# A minibinder for the helix and strand surface of rice MADS-box transcription factor 2

The binder covered a surface of MADS-box transcription factor 2 from Oryza sativa subsp. japonica made up of a long helix, an exposed β-strand edge and a further helical stretch. The 63-residue minibinder had one helix and three strands.

Target sequence: MGRGKIEIKRIENSTNRQVTFSKRRSGILKKAREISVLCDAEVGVVIFSSAGKLYDYCSPKTSLSRILEKYQTNSGKILWDEKHKSLSAEIDRIKKENDNMQIELRHLKGEDLNSLQPKELIMIEEALDNGIVNVNDKLMDHWERHVRTDKMLEDENKLLAFKLHQQDIALSGSMRDLELGYHPDRDFAAQMPITFRVQPSHPNLQENN

Starting binder: MSPRDMREIRSTIDTLQEIQRELAEDDDYLLIIVVLPMDDGSERMIVLGKPGPEGEIVIEQPN

Folding the sequences together gives this model.
Amino acid sequence: MGRGKIEIKRIENSTNRQVTFSKRRSGILKKAREISVLCDAEVGVVIFSSAGKLYDYCSPKTSLSRILEKYQTNSGKILWDEKHKSLSAEIDRIKKENDNMQIELRHLKGEDLNSLQPKELIMIEEALDNGIVNVNDKLMDHWERHVRTDKMLEDENKLLAFKLHQQDIALSGSMRDLELGYHPDRDFAAQMPITFRVQPSHPNLQENN
Amino acid sequence: MSPRDMREIRSTIDTLQEIQRELAEDDDYLLIIVVLPMDDGSERMIVLGKPGPEGEIVIEQPN
């Protein structure tokens, strides 16, 4: 008997349940009572259902709080011993994987190649060729979008210039009356605000985007 | 504790474990703790938990 060790028994989860909750709960409580009588055992049962109901039981001569305190004191040792081993192994695996990825990244940058065999160099070359194709495709997409945006802005500027020219033609008949009273700051403000973006049919209390 | 008593306790615990497996849905919590006094003054704790660990713990010296 391992007095200086904690024995941990692992049990895989079962995904199948076919029994009504209430009937099986009663069976558990009946067995718990049987065990407590059989050998003067302390038994605690806690059930928290998915419906949000809590059921508990505690054998006589003790309390659920006391049993749970013993469990909390000792279960961390079970959980931590098994969990620490599993977590430590997983951390070591991830560390090794990360180190390998860093090495592979350096190789893709053309660093530390002296230790590589021709097969490995060919694989790196193929990966770089594919990467260059993908990057070039993305650059072409960006260039095409910039060209379309520039074209749209040029077309908008031509439209605005045309509208301003039509406005000047309409004003030429009355501009002779304003030439002596012209104030550049005042007329400049009147000439500048324009609201002919995507809503040309609506009057605008303001102006401009 | 006698060998016959230990066999009866283990049989009852096996039955309890079977019922526990049949009862719990995936999102239920079920915890059963049995603390057995042993002849040498130690205690053996049997834990049947879902989700969570199941197993036995020897508590060497109860305080």

All structures were computed rather than measured, as was each verdict on whether a substitution strengthened, weakened or maintained binding. Substitutions always refer to the binder, and target residues are marked as such.

## The paired strand and its surroundings

Round 1 made V35K in the first strand, where the valine's backbone paired with target E42. The variant underperformed the starting design in silico. The lysine formed a salt bridge with target E42 but lay near target K70, and the pose shifted. Repulsion between the lysines may have outweighed the new attraction.

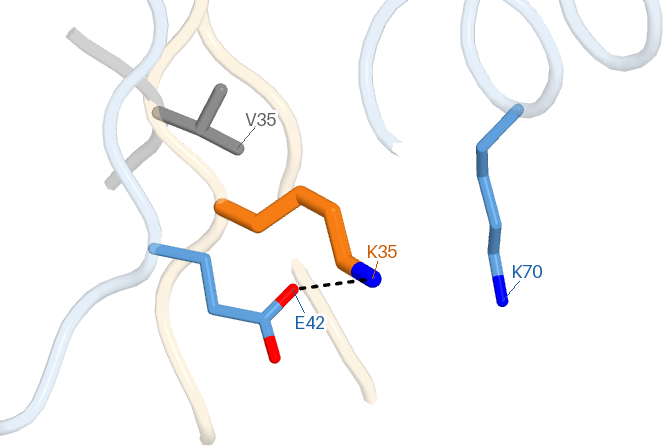
V35K beside target E42 and K70, with the old side chain gray, the new one orange and target residues blue. Throughout, dashed lines are the polar contacts of just the one model drawn; a bond that most other predictions lack is treated as absent in the text.

Round 2 combined D26L, V34W and P53L. The loop aspartate had no steady contact, the valine rested on target I35 and V43, and the loop proline met target I78. This design outperformed the start in silico and became the running best. In a shifted pose, W34 added target A32 and S36, L53 reached target Y71 and K77, and L26 grazed target R17 and S50. Broader packing may have helped, though no substitution was isolated.

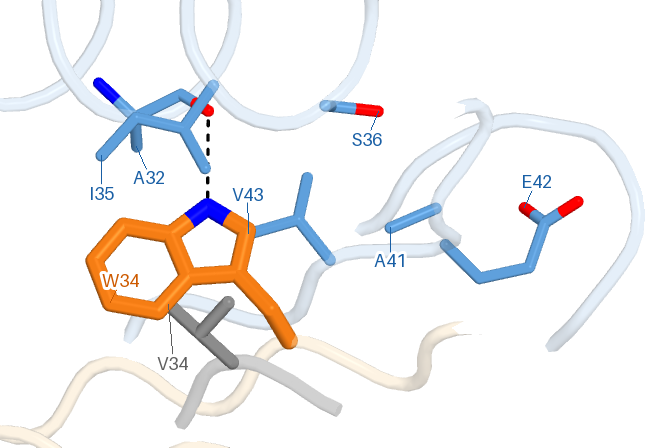
V34W among target A32, I35, S36 and V43.

Round 3 tried V35I, at a valine that now also touched target I67. The computed result was level with the running best, which was retained. Isoleucine kept the same backbone pairing and packing partner, as might be expected of another β-branched, nonpolar residue.

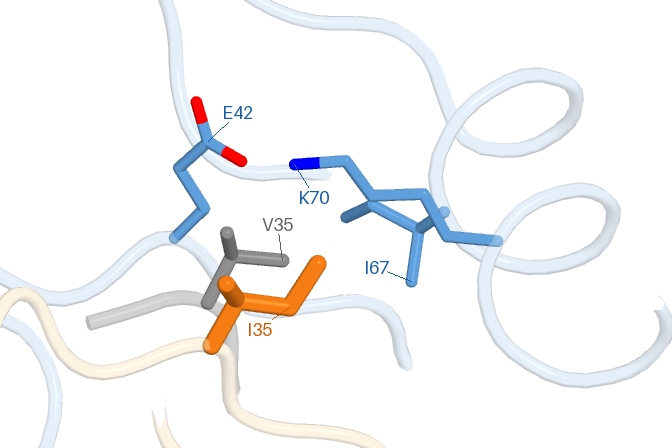
V35I with target E42, I67 and K70.

Round 4 repeated V35I alongside S11Y and P62L, at two positions lacking steady contacts. It too matched the running best in silico and was not kept. Binder Y11 reached target L38, binder I35 added target K70, and L62 met target N74. The pose shifted and binder M1 and I9 lost contacts, possibly cancelling those gains.

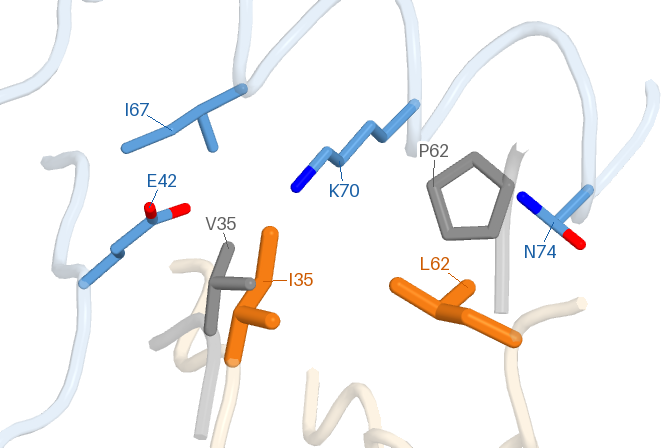
V35I and P62L with target E42, I67, K70 and N74.

Round 5 introduced D5Y, D27Y, L30W and W34M. Binder D5 had brushed target L38, D27 had a salt bridge to target K83, L30 lay on target I28 and I47, and W34 contacted target A32, I35, S36 and V43. In silico, the set underperformed the running best. Y5 gained target C39 and W30 added target F21, but the salt bridge vanished and M34 retained only target V43. Either loss could have mattered.

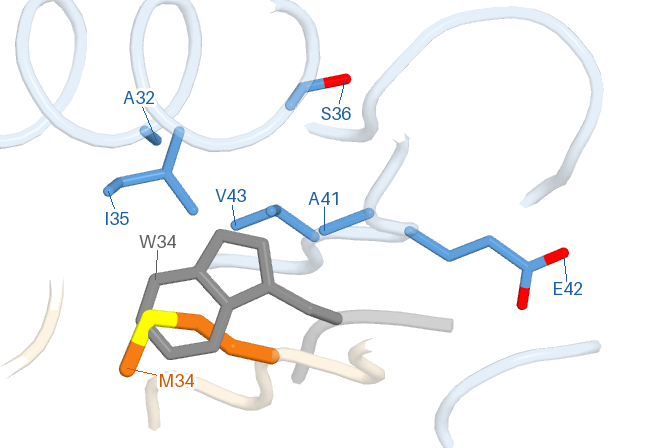
W34M near target A32, I35, S36 and V43.

Round 6 made I59V in the third strand, where isoleucine leaned on target N74. Predicted performance was essentially unchanged, and I59 stayed. Valine reached the same residue, suggesting that the extra methyl group contributed little.

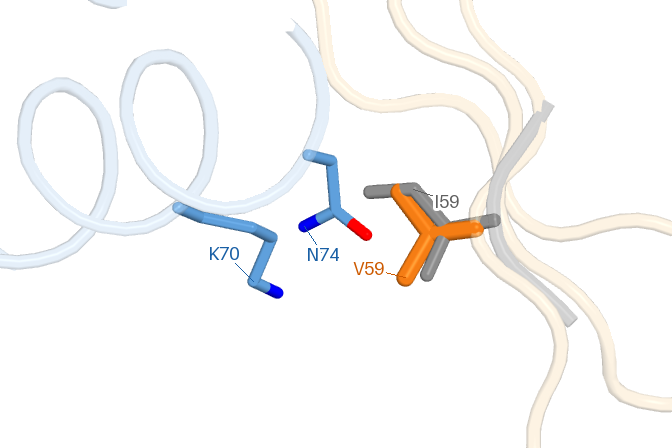
I59V beside target K70 and N74.

Round 7 brought together E22D, Y29Q, W34M and L53E. E22 had a salt bridge to target R24, while Y29 contacted target F48, L79, W80 and H84. W34 and L53 sat as in round 2. The variant underperformed in silico. D22 preserved the bridge and E53 found target L79 and W80, but Q29 kept only its backbone pairing and M34 lost target A32 and S36. Reduced aromatic packing was a plausible cause.

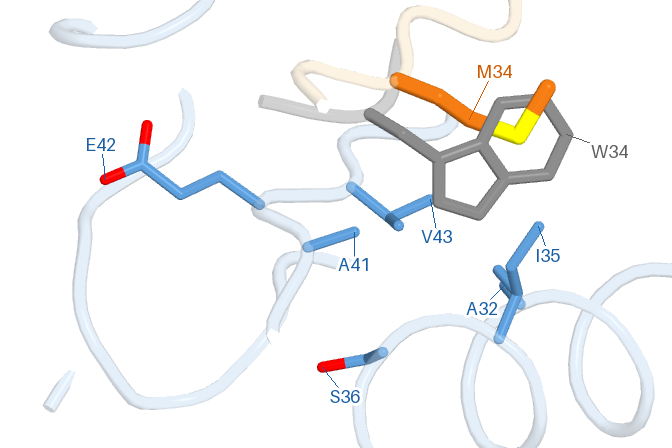
W34M with target A32, I35, S36 and V43.

## The helix face and the sheet beside it

Round 8 tested T15D, E22W, I32F and P37R. T15 had skimmed target K31, E22 bridged to target R24, I32 sat against target A32 and V45, and P37 lightly met target C39 through A41. This combination underperformed the running best by a wide margin in silico. The pose moved, D15 bridged to target K31, W22 traded its bridge for packing, and R37 made no steady contact. F32 added target I28 and V43, but its bulk may have displaced the binder helix.

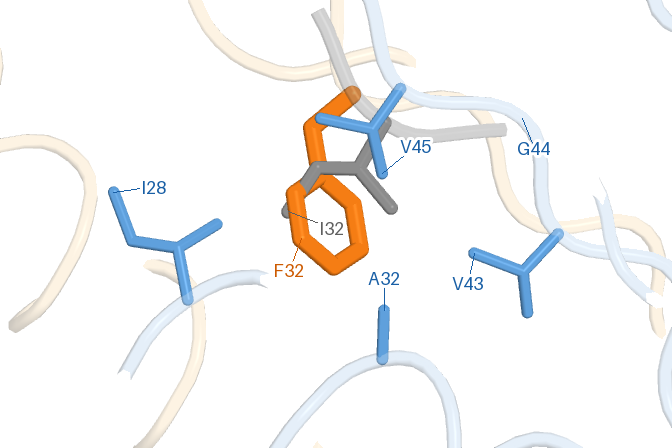
I32F among target I28, A32, V43 and V45.

Round 9 made T12R, I33Y and M45Y. T12 had packed against target K31 and I35. I33 paired with target G44 and touched target I67 and Y71, while M45 lay on target K70 and Y71. The design underperformed severely in silico, and no reliable bound arrangement emerged. The larger side chains may have overcrowded these sites.

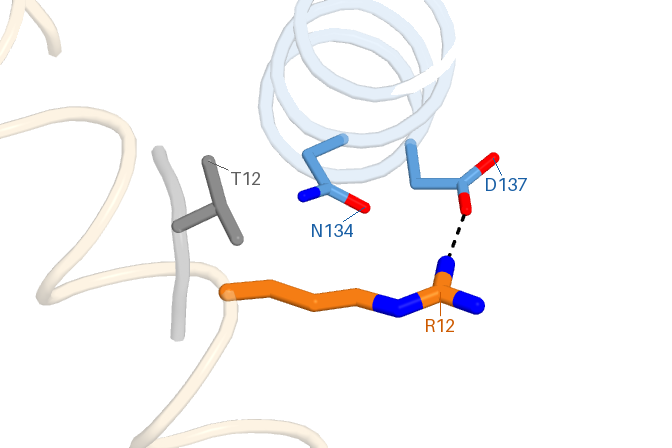
T12R with target N134 and D137, the old binder overlaid on the new pose.

Round 10 placed M1W at the binder's N-terminus, which had touched target C39. It underperformed in silico. Tryptophan kept that contact and formed backbone hydrogen bonds with target M1 and G2, while V35 lost target I67. The contacts did not clearly explain the decline.

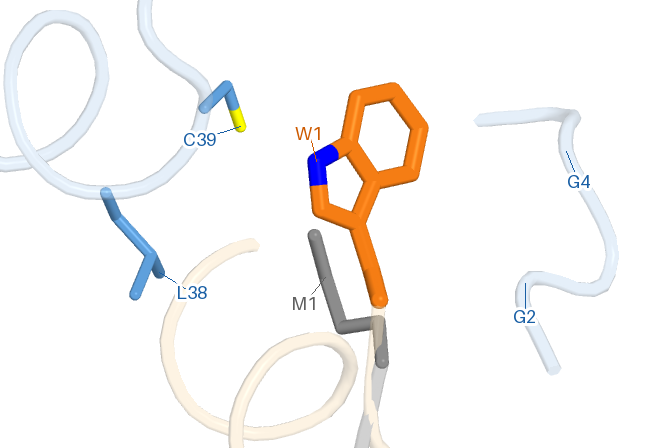
M1W with target G2, G4, L38 and C39, the old binder overlaid on the new pose.

Round 11 combined E8K, Y29D, I32F and P37K. E8 had grazed target L38, Y29 lay among target F48, W80 and H84, and I32 and P37 sat as before round 8. In silico, the variant greatly underperformed the running best. The pose shifted, with K8 meeting target C39, F32 exchanging target A32 for I28, and K37 lacking a steady partner. D29 retained only target F48. Removing one ring and crowding in another may both have hurt.

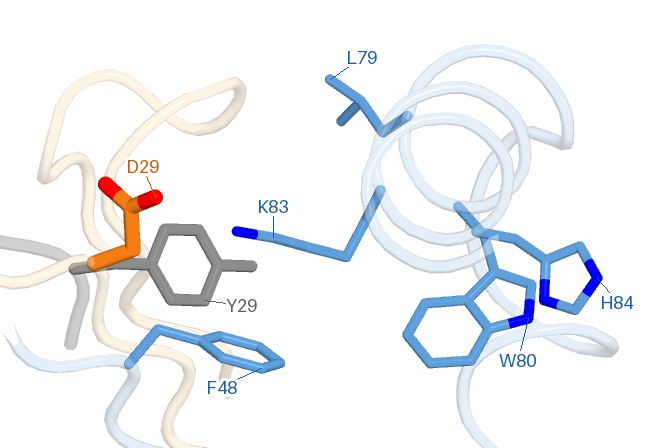
Y29D near target F48, L79, W80 and H84.

## Both faces of the paired strand

Round 12 joined the reversions W34V and L53P to V35I and P62L. W34 had contacted target A32, I35, S36 and V43, V35 target E42 and I67, and L53 target Y71 and K77. P62 had no steady partner. The design slightly outperformed the running best in silico and replaced it. In a shifted pose, V34 kept target I35 and V43, binder I35 added target K70, L62 met target N74, and P53 made no steady contact. W34 and L53 thus appeared dispensable in this setting, though the small gain could not be assigned to any one substitution.

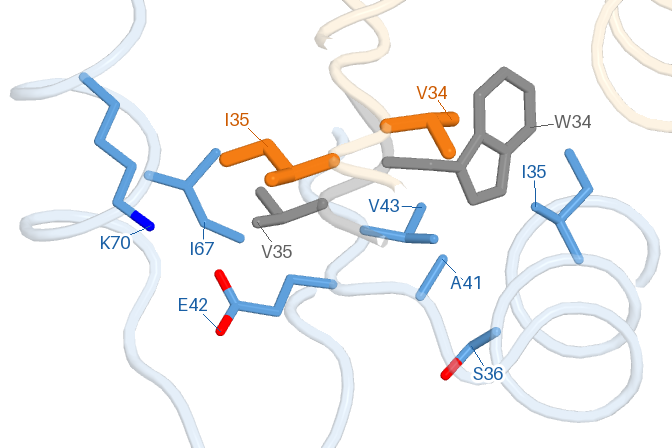
W34V and V35I with target I35, V43, I67 and K70.

Round 13 applied Y29K, I35Y and E56L. Y29 had rested on target F48 and binder I35 on target I67 and K70, while E56 brushed target L79. The result underperformed heavily in silico. Backbone pairing survived, but K29 packed against target W80 instead, Y35 lost target I67 while hydrogen bonding to target Y71, and L56 had no steady contact. Poorer side-chain fit along the strand was a likely cause.

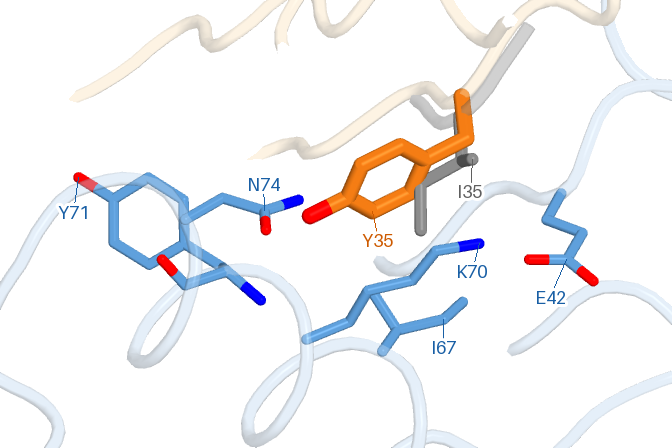
I35Y beside target E42, I67, K70 and Y71.

Round 14 made I32Y, I35K and L36V. I32 had touched target V45, binder I35 target I67 and K70, and L36 target C39. This variant underperformed sharply in silico and could not be placed on the target with confidence. As in round 1, lysine near target K70 may have been unfavorable, although the other substitutions could also have contributed.

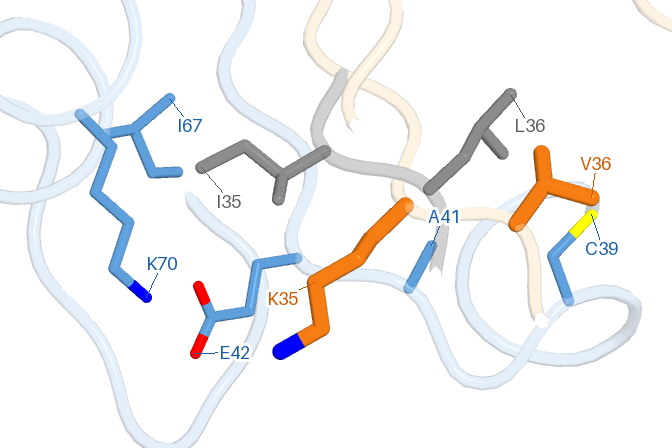
I35K and L36V with target C39, E42, I67 and K70.

Round 15 introduced I32Q, V34K, M45Q and V47Y. I32 and V34 had together covered target V45, I35 and V43, while M45 and V47 both met target Y71. It underperformed by a large margin in silico, yielding no dependable pose. Putting polar and charged groups at nonpolar contacts probably made burial costly.

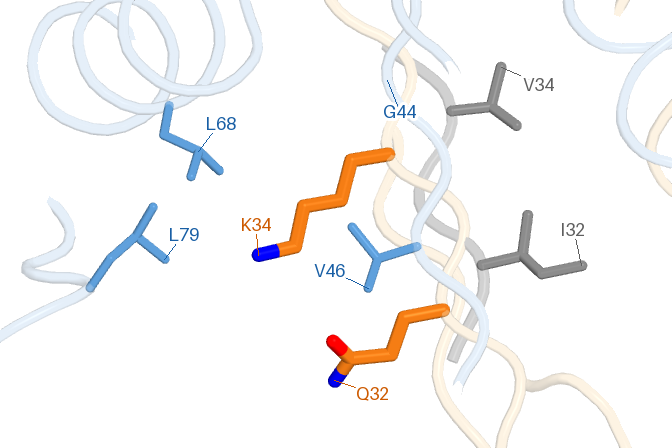
V34K and I32Q with target G44, V46, L68 and L79, the old binder overlaid on the new pose.

## The flanking loops and neighboring strands

Round 16 tried I19Y, E25D, I33V and M45W. I19 had lain on target I28 and K31, E25 bridged to target R24, I33 touched target I67 and Y71, and M45 also met target Y71. The set strongly underperformed in silico. Y19 moved toward target R24 and G27, V33 kept its partners, W45 added target K70, and D25 lost the bridge. That loss and altered helix packing may have shared responsibility.

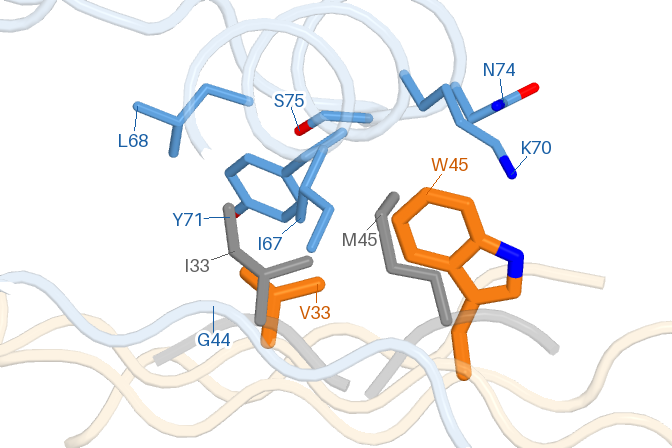
I33V and M45W with target G44, I67, K70 and Y71.

Round 17 combined E25D, L26T and I32F. Both loop residues had contacted target R24, and I32 rested on target V45. The design underperformed the running best in silico. Neither new loop residue held a steady contact, whereas F32 added target I28, A32 and V43, and binder T15 and I19 lost target K31. The ring may again have disturbed the helix, but the loop changes offered another explanation.

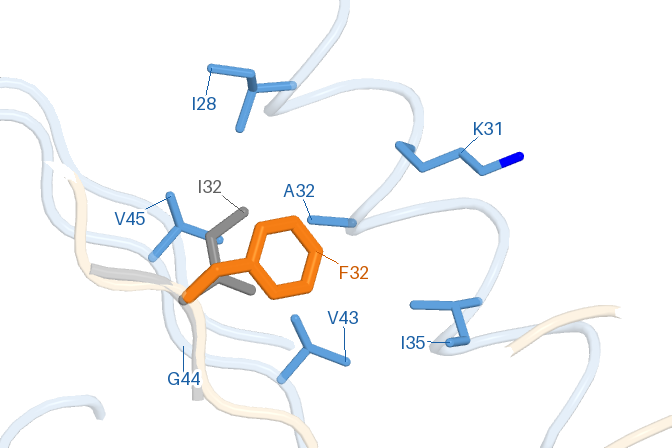
I32F with target I28, K31, A32, V43 and V45.

Round 18 made P51V in the second strand, where proline touched target K83 and hydrogen bonded to it through the backbone. The variant outperformed the running best in silico and took its place. Valine kept the packing without the hydrogen bond, L23 gained target R24 as L26 lost it, and P37 met target D40. These small changes did not readily explain the gain, which may have reflected valine's better fit to a β-strand.

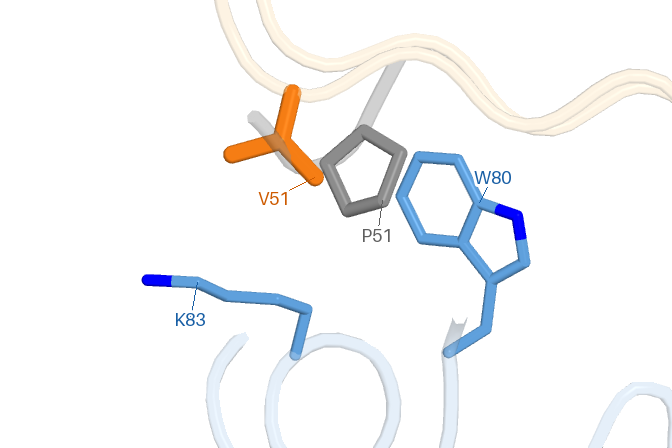
P51V beside target W80 and K83.

Round 19 tested Y29W, I35H and E60T. Y29 had packed against target F48 and L87 and binder I35 against target I67 and K70, while E60 skimmed target N74 and K77. In silico, this variant underperformed. W29 added target V46 and W80, H35 kept its partners and hydrogen bonded to target I67, and T60 had no steady contact. Histidine's polarity, or packing lost at binder L23 and D28, may have outweighed the additions.

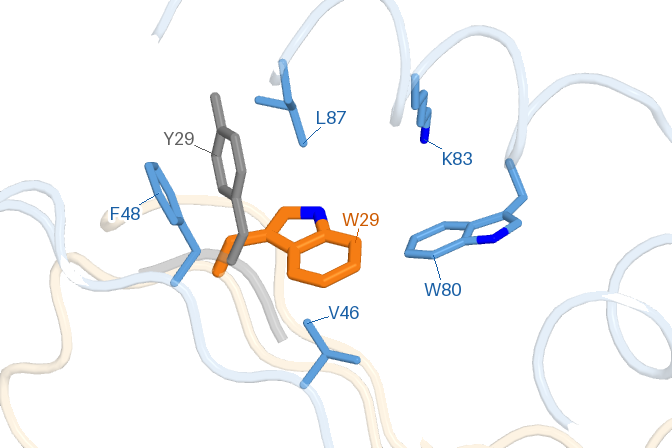
Y29W among target V46, F48, W80 and L87.

## The whole interface

The best design overall came from round 18. It carried D26L, V35I, P51V and P62L, far outperformed the starting design in silico, and had a confidently predicted interface.

Final binder: MSPRDMREIRSTIDTLQEIQRELAELDDYLLIIVILPMDDGSERMIVLGKVGPEGEIVIEQLN

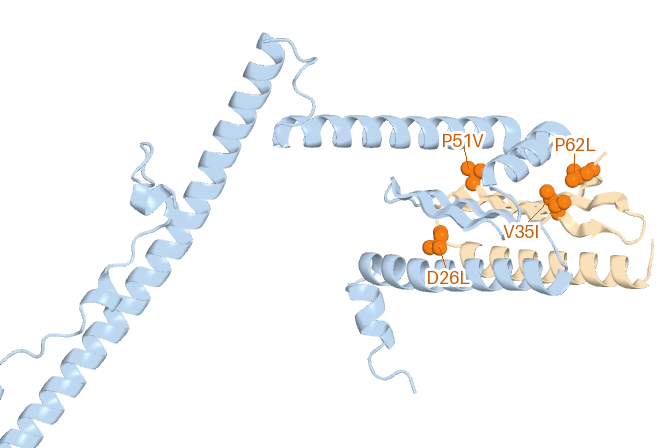
The final complex, with the target pale blue, the binder pale orange and side chains that differ from the start as orange spheres.

The predictions favored a binder strand whose positions 29, 31, 33 and 35 paired with the backbone of target F48, V46, G44 and E42. Its side chains were mostly medium-sized and nonpolar. On one face, binder L30, I32, V34 and L36 covered target I47, V45, V43, I35 and C39. On the other, binder L31, I33 and I35, helped by M45 and V47, covered target I67, K70 and Y71. Position 35 suited valine or isoleucine, position 34 accommodated valine or tryptophan, and the best designs kept tyrosine at 29.

Around this core, the models favored binder T15, I19 and L23 against the long target helix, and glutamates at 18, 22, 25 and 43 facing target K31, R24 and K70. Valine at 51, beside target K83, was the only substitution predicted to help when tested alone.

The predictions argued against lysine at 35 and tryptophan at 1. Less certainly, because they appeared only in combinations, they also disfavored aromatic or polar residues at 32, rings at 33, 35 or 45, methionine or lysine at 34, replacement of Y29, and shortening of E25. Added contacts alone were a poor guide to predicted binding.